User: How does a small helical binder hold a surface where exposed hydrophobic side chains mingle with polar ones, spread across helices, strands and loops? The target is the universal stress protein Rv2026c/MT2085, from Micrococcaceae.

Target sequence: MQNTDAYTVVAGVDGSPQSHEALAWAAEEARIRGGRLVAVTAWELPILTTGGYETVSMDREAFASVAAGLLDSALQTLTRGDVPIQTVVSHGSPAKVIIEAAKDADLVVVGSRGLGGFTGLLLGSVSANLVHHCPCTVVVVRPAR

Starting minibinder, 89 residues: NGIWPLMQLFMDYMDEAFDYLRRQPRDERGRYSAAQLDELLRITQRHEREFRRELRRSRLRAPAAQELVRLYLKFFREVKEMLRRLGAQ

This is the structural model for those sequences.
């Protein structure tokens, strides 16, 4: 079997303008390299149980559907050209989901943090975790000035 | 900000709420006291305030992100309603 996998760029997407900028950067890098883009988002399901059987939980399919919609919305902001794009919507912590997607990737791209980061120099918890634990090169895209 | 910082804040709430309940004694029917339920309500209200503060800072615009936030806010509301109901018994 020929082992000529396309250059693969993974982008983490959480609906923020910073993640959309990261996605655009990732798409262009994939295009330049003649590779492909994997756009990834994660969601986590809340459950709270009190006193035995009293439980508050959310519909798993509703969360998955909304997370998928978030990813689709981000992809619609791209000027894509002819870059092959794969989407991944997974349950779990964002860092773990991205690290898993990155096992066969050449590059991971994320935003530095969401809206509200005045300094632009602080890493969010996801990007910081990726810098320390990701198996490939991580690019952290800073907010535009 | 995107949804992931808000999701982290919400999961921090879940962790604190679960840790609190795990440490509490219960009566022979497995029920928590009114005082214990009141404390969990205070924990819930504090985390909801933090979540809403971060939500205002995030200025989320994407409809899918706003819908996900609505689901988390619904969870806070339902927990508060449950705790008030249980505390009134």
């Amino acid at each position: 079997m020929q082992n000529t996998d396309a250059y693969t760029v993974v982008a983490g997407v959480d609906g923020s303008p910073q993640s959309h900028e990261a996605l655009a950067w990732a798409a262009e890098e994939a295009r330049i390299r003649g590779g492909r883009l994997v756009a990834v988002t994660a969601w986590e399901l809340p459950i709270l149980t009190t006193g035995g059987y009293e439980t508050v939980s959310m519909d798993r399919e509703a969360f998955a559907s909304v997370a998928a919609g978030l990813l689709d919305s981000a992809l619609q902001t791209l000027t894509r050209g002819d870059v092959p794009i794969q989407t991944v919507v997974s349950h779990g912590s964002p860092a773990k989901v991205i690290i898993e997607a990155a096992k066969d990737a050449d590059l991971v791209v994320v935003g530095s943090r969401g809206l509200g980061g005045f300094t632009g120099l602080l890493l969010g918890s996801v990007s910081a975790n990726l810098v320390h634990h990701c198996p490939c090169t991580v690019v952290v895209v800073r907010p535009a000035r | 900000n995107g949804i992931w910082p808000l999701m982290q804040l919400f999961m921090d709430y879940m962790d604190e709420a679960f840790d609190y309940l795990r440490r509490q004694p219960r009566d022979e029917r497995g029920r928590y006291s009114a005082a214990q339920l009141d404390e969990l309500l205070r924990i819930t209200q504090r985390h909801e305030r933090e979540f809403r503060r971060e939500l205002r800072r995030s200025r989320l615009r994407a409809p899918a992100a706003q819908e996900l936030v609505r689901l988390y806010l619904k969870f806070f509301r339902e927990v508060k309603e449950m705790l008030r109901r249980l505390g009134a018994q």

Model: It has to cover nonpolar surface without crowding it or stranding charges away from water. All structures and binding effects here are predicted, not measured.

User: The first round mutates binder Glu67 to Met. The glutamate rests against target Val66. Which way, if any, does predicted binding move?

Model: Downward. No reliable pose emerges, so the contacts cannot explain the loss. The starting design remains the parent sequence.

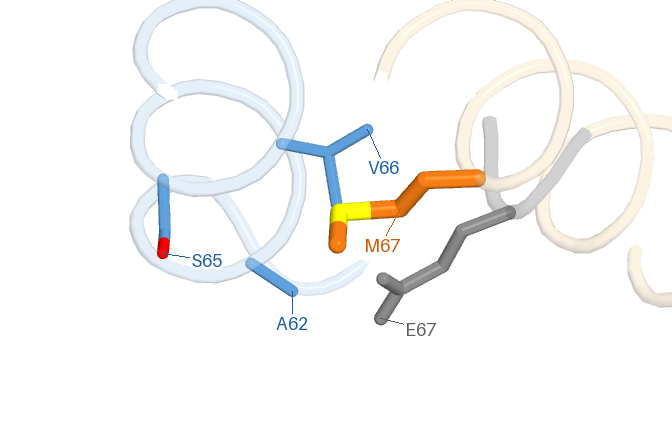
Glu67 to Met, overlaid on the earlier pose near target Ala62, Ser65 and Val66, with the old side chain gray, the new one orange and target residues blue. These views use one predicted model apiece and draw its polar contacts as dashes; some don't hold up in repeat predictions, and the text doesn't count them.

User: Binder Phe75 touches target Pro46, Ile47, Leu48, Val56 and Met58. Is binding predicted to improve with Phe75 to Met?

Model: No, it worsens, and the pose becomes uncertain. A flexible chain probably covers this broad patch less well than a ring. Phe75 stays.

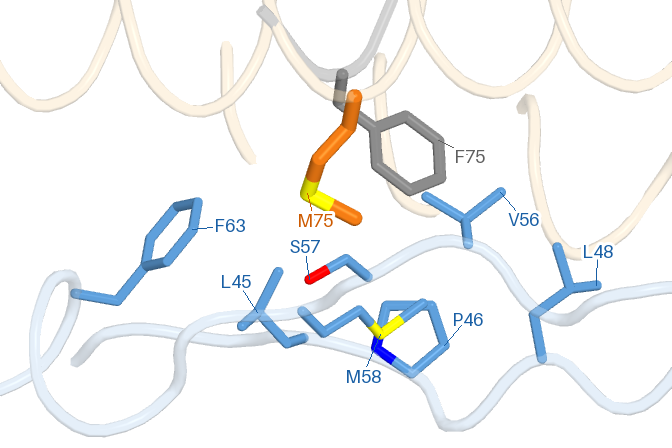
Phe75 to Met, with target Pro46, Leu48, Val56 and Met58.

User: Binder Leu71 sits against target Met58, Ala62 and Phe63. Suppose I claim that Leu71 to Phe binds about as well as the parent sequence.

Model: False; the variant is predicted to bind worse, with no dependable pose. The ring may be too bulky here, and Leu71 is kept.

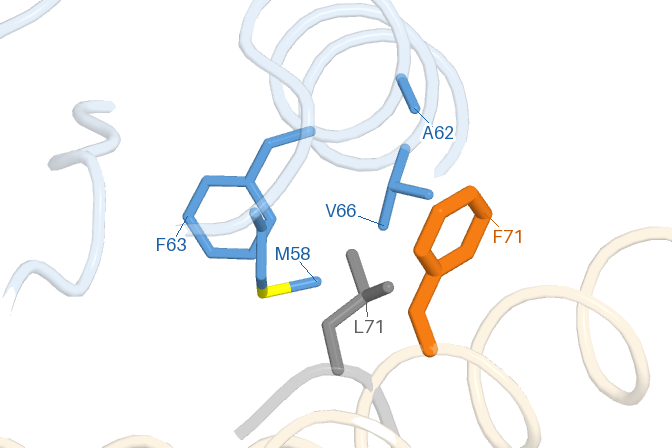
Leu71 to Phe, with target Met58, Ala62, Phe63 and Val66.

User: Binder Met11 lies against target Glu44. True or false: Met11 to Glu strengthens binding.

Model: True, predicted binding improves greatly, and this becomes the parent sequence. Glu11 makes no steady contact, but the pose shifts. Binder Trp4 gains target Ser16 and Pro17, and binder Phe10 gains target Met58, while binder Ile3 leaves target Asp14 and Leu70. The benefit probably comes from this rearrangement.

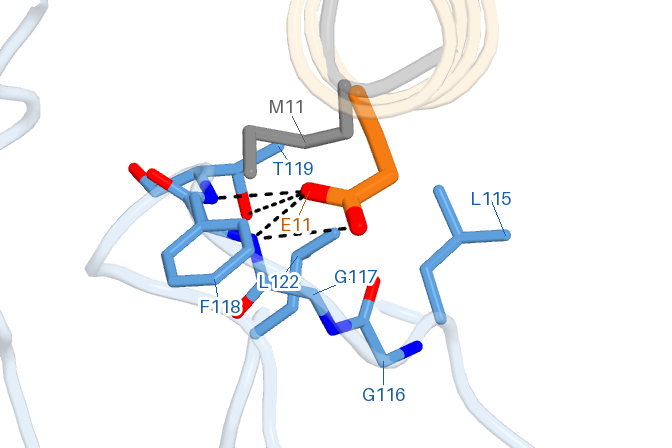
Met11 to Glu near target Leu115, Phe118 and Thr119, with the old binder overlaid on the new pose.

User: What about Ala62 to Val together with Leu71 to Met? Binder Ala62 grazes target Ser73, and Leu71 still meets target Met58, Ala62 and Phe63. Where does binding go?

Model: The prediction stays put, so neither is adopted. Val62 settles against target Ser73, and Met71 keeps leucine's three partners. Methionine seems a tolerable substitute, though the pairing could hide offsetting effects.

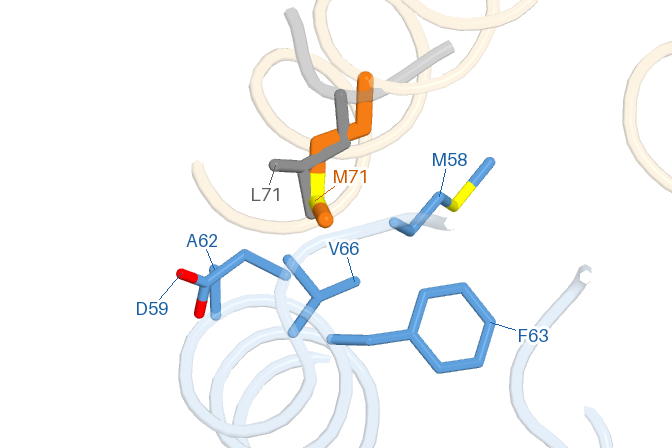
Leu71 to Met, with target Met58, Ala62 and Phe63.

User: Binder Tyr72 now touches only target Met58. Does Tyr72 to Met bind better?

Model: Yes, it is predicted to, and Met72 joins the parent sequence. Its partner is still target Met58, so the contacts reveal little. A smaller, nonaromatic side chain may fit more easily.

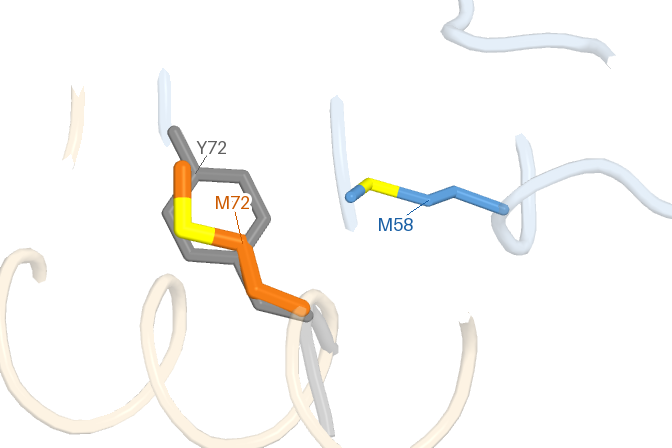
Tyr72 to Met, beside target Met58.

User: Binder Glu81 has no steady target contact. True or false: Glu81 to Gln and the parent sequence bind about equally.

Model: True, as modelled, so Glu81 stays. Gln81 makes no lasting contact either, which may be why the charge matters little. Elsewhere, binder Met7 reaches target Leu121, and binder Met14 and Phe18 reach target Phe118, without evident benefit.

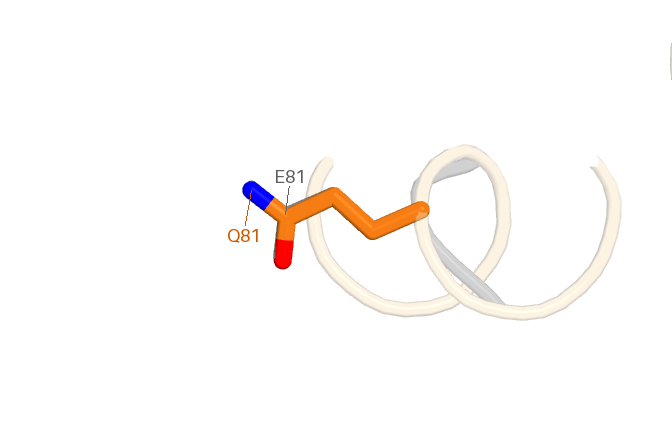
Glu81 to Gln, with no target residue close enough to draw.

User: Binder Glu11 just brushes target Thr119. Is it true that Glu11 to Asn strengthens binding?

Model: No, predicted binding is essentially unchanged, and Glu11 stays. Asn11 touches target Leu115 and Thr119 and hydrogen-bonds to the latter's backbone, while binder Phe18 loses target Leu48. The negative charge appears dispensable here.

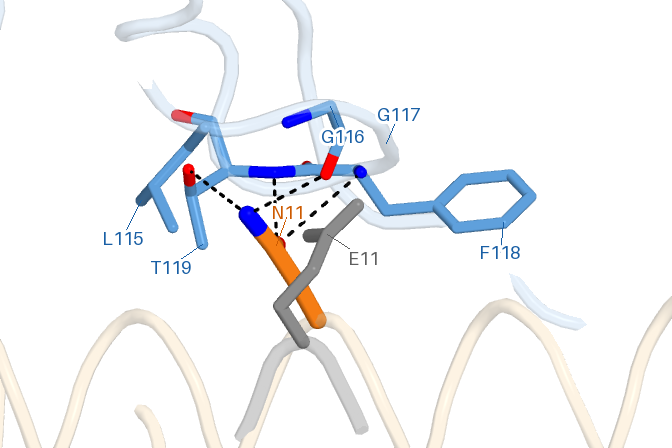
Glu11 to Asn, with target Leu115, Phe118 and Thr119.

User: Binder Met72 leans on target Met58. In what direction does Met72 to Val move binding?

Model: Neither, in the prediction, and Met72 remains. Val72 keeps the same partner, supporting the idea that a modest nonpolar side chain suffices.

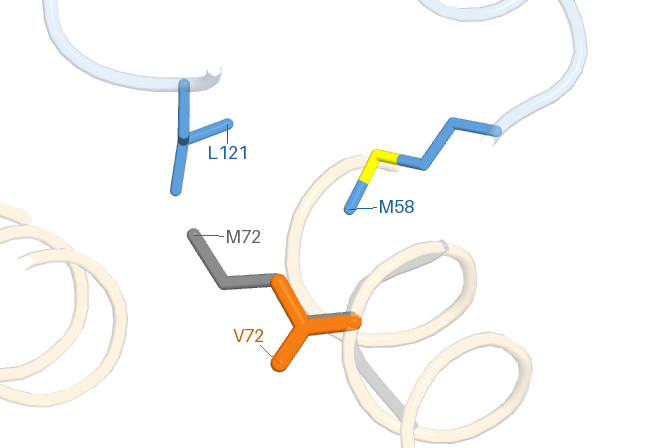
Met72 to Val, with target Met58 and Leu121.

User: Back to binder Leu71, against target Met58, Ala62 and Phe63. Does Leu71 to Lys bind better?

Model: No, it is predicted to bind far worse and is discarded. No trustworthy pose results, but burying a charge against these nonpolar residues is likely costly.

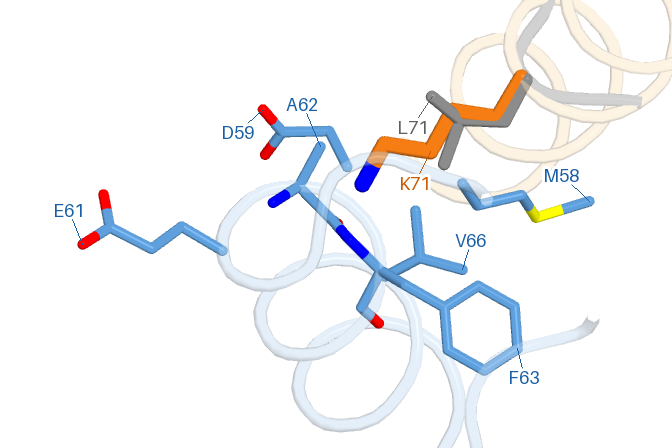
Leu71 to Lys, overlaid on the earlier pose near target Met58, Ala62 and Phe63.

User: Binder Ala64 contacts target Gly69 and Leu70. My claim is that Ala64 to Ile leaves binding about equal.

Model: True, by prediction, so Ala64 stays. Ile64 keeps target Gly69 and trades Leu70 for Val66, while binder Phe18 loses target Leu48. The added bulk seems merely to exchange contacts.

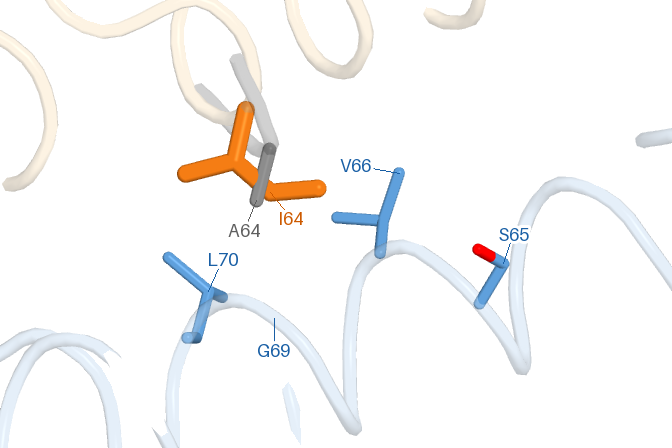
Ala64 to Ile, with target Val66, Gly69 and Leu70.

User: Binder Pro25 has no steady partner, while Leu71 has target Met58, Ala62 and Phe63. True or false: Pro25 to Arg plus Leu71 to Glu strengthens binding.

Model: False; predicted binding gets much weaker, and both are dropped. Arg25 finds no steady partner. Glu71 loses target Phe63 and hydrogen-bonds to the backbone of target Asp59, close to that residue's negative charge. Binder Ala64 and Glu67 also lose their former partners. Charge at position 71 is a plausible cause, given the lysine result, but neither mutation is isolated.

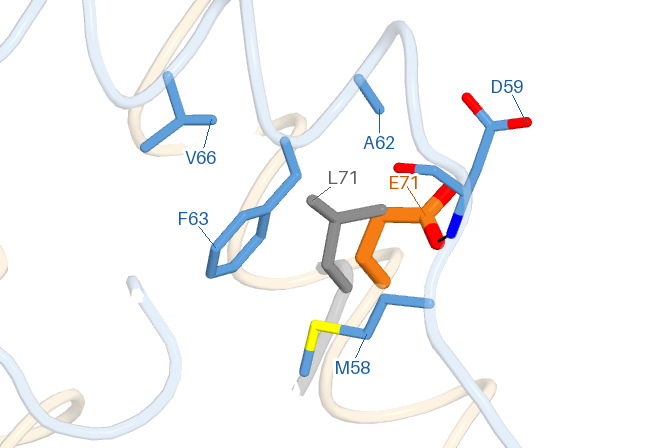
Leu71 to Glu, with target Met58, Asp59, Ala62 and Phe63.

User: Binder Leu68 nestles against target Phe63 and Val66. Which way does Leu68 to Val move binding?

Model: Sharply downward in the prediction, so Leu68 stays. Val68 touches target Val66 and Leu70 but no longer Phe63. Leucine's extra reach probably matters, and valine also tends to suit helices less well.

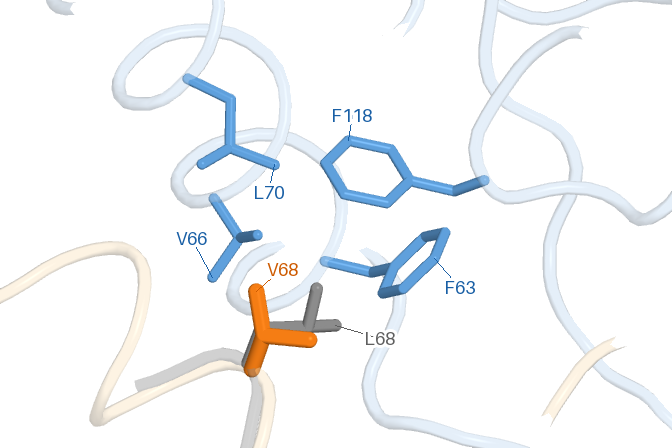
Leu68 to Val, with target Phe63, Val66 and Leu70.

User: Binder Phe18 rests on target Leu48, and binder Ala62 grazes target Ser73. Is binding better with Phe18 to Lys and Ala62 to Val together?

Model: Yes, predicted binding improves, and both enter the parent sequence. Lys18 only skims target Ile47 and Leu48, and Val62 meets target Ser73. Binder Ala17 picks up target Leu48, and binder Glu11 gains target Phe118. Neighbors may be taking over the ring's role, but neither mutation is tested alone, so the credit cannot be divided.

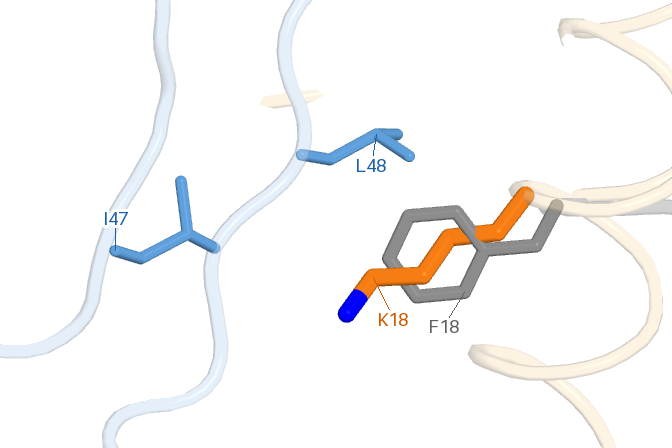
Phe18 to Lys, with target Ile47 and Leu48.

User: With binder Lys18 skimming those two residues, is it true that Lys18 to Arg binds about equally?

Model: True, as computed, and Lys18 remains. Arg18 makes the same glancing contacts, suggesting that either positive side chain suits this edge.

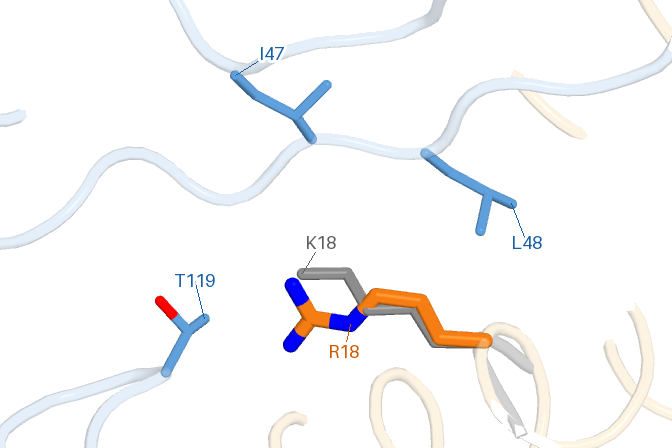
Lys18 to Arg, with target Ile47, Leu48 and Thr119.

User: Binder Arg85 forms a salt bridge with target Glu54. True or false: Arg85 to Asn strengthens binding.

Model: False; the prediction is essentially unchanged, and Arg85 stays. Asn85 has no steady contact, so the bridge seems to add little, perhaps because water competes for both charges.

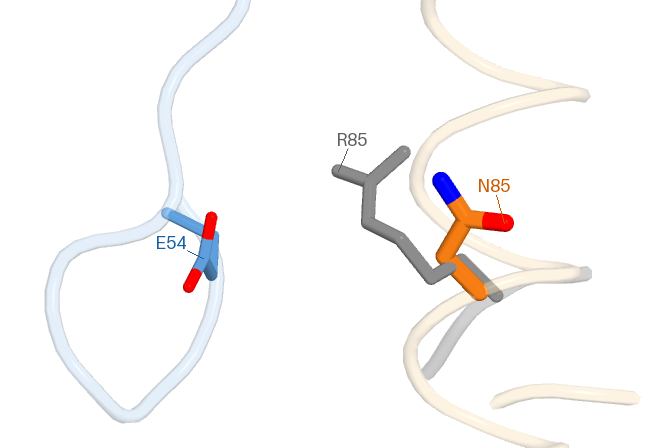
Arg85 to Asn, beside target Glu54.

User: Binder Glu11 now touches target Leu115 and Phe118, and Arg85 pairs with target Glu54. Where do Glu11 to Asn and Arg85 to Phe together take binding?

Model: Downward in the prediction, so neither is kept. Neither new residue holds a steady contact. Binder Trp4, Phe10 and Phe75 lose target Gly15, Met58 and Ile47, respectively, while binder Leu86 gains target Tyr53. Asn11 is neutral in an earlier parent sequence, which casts suspicion on Phe85 without proving it responsible.

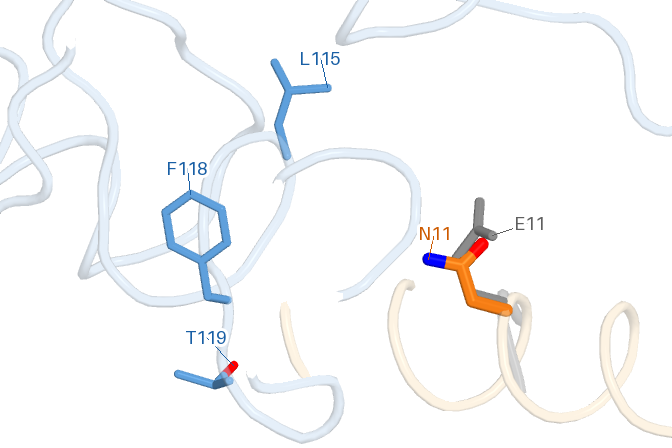
Glu11 to Asn, with target Leu115, Phe118 and Thr119.

User: Which design comes out best overall?

Model: The one carrying Met11 to Glu, Phe18 to Lys, Ala62 to Val and Tyr72 to Met. It is predicted to bind far better than the start, with a confidently modelled interface.

Final sequence: NGIWPLMQLFEDYMDEAKDYLRRQPRDERGRYSAAQLDELLRITQRHEREFRRELRRSRLRVPAAQELVRLMLKFFREVKEMLRRLGAQ

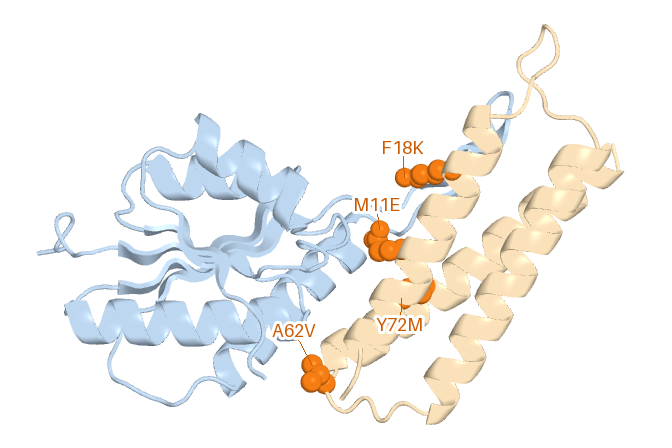
The final complex, with the target pale blue, the binder pale orange and side chains that differ from the start as orange spheres.

User: So what does this target want from a binder?

Model: The predictions favor a well-fitted hydrophobic face on the binder's third helix. Leu68 reaches target Phe63 and Val66, Leu71 meets target Met58, Ala62 and Phe63, and Phe75 spans target Pro46 to Leu48 and Val56 to Met58. Binder Trp4, Phe10, Val79 and Met82 extend the interface, though their contributions are untested.

Around that core, the predictions favor methionine or valine over tyrosine at binder position 72, and a polar residue over methionine at 11. Lys18 and Val62 are favored as a pair, while positions 64, 81 and 85 tolerate the single changes tried. The changes they disfavor are a ring or charge at 71, shortening Leu68 to valine, and replacing Phe75 or Glu67 with methionine.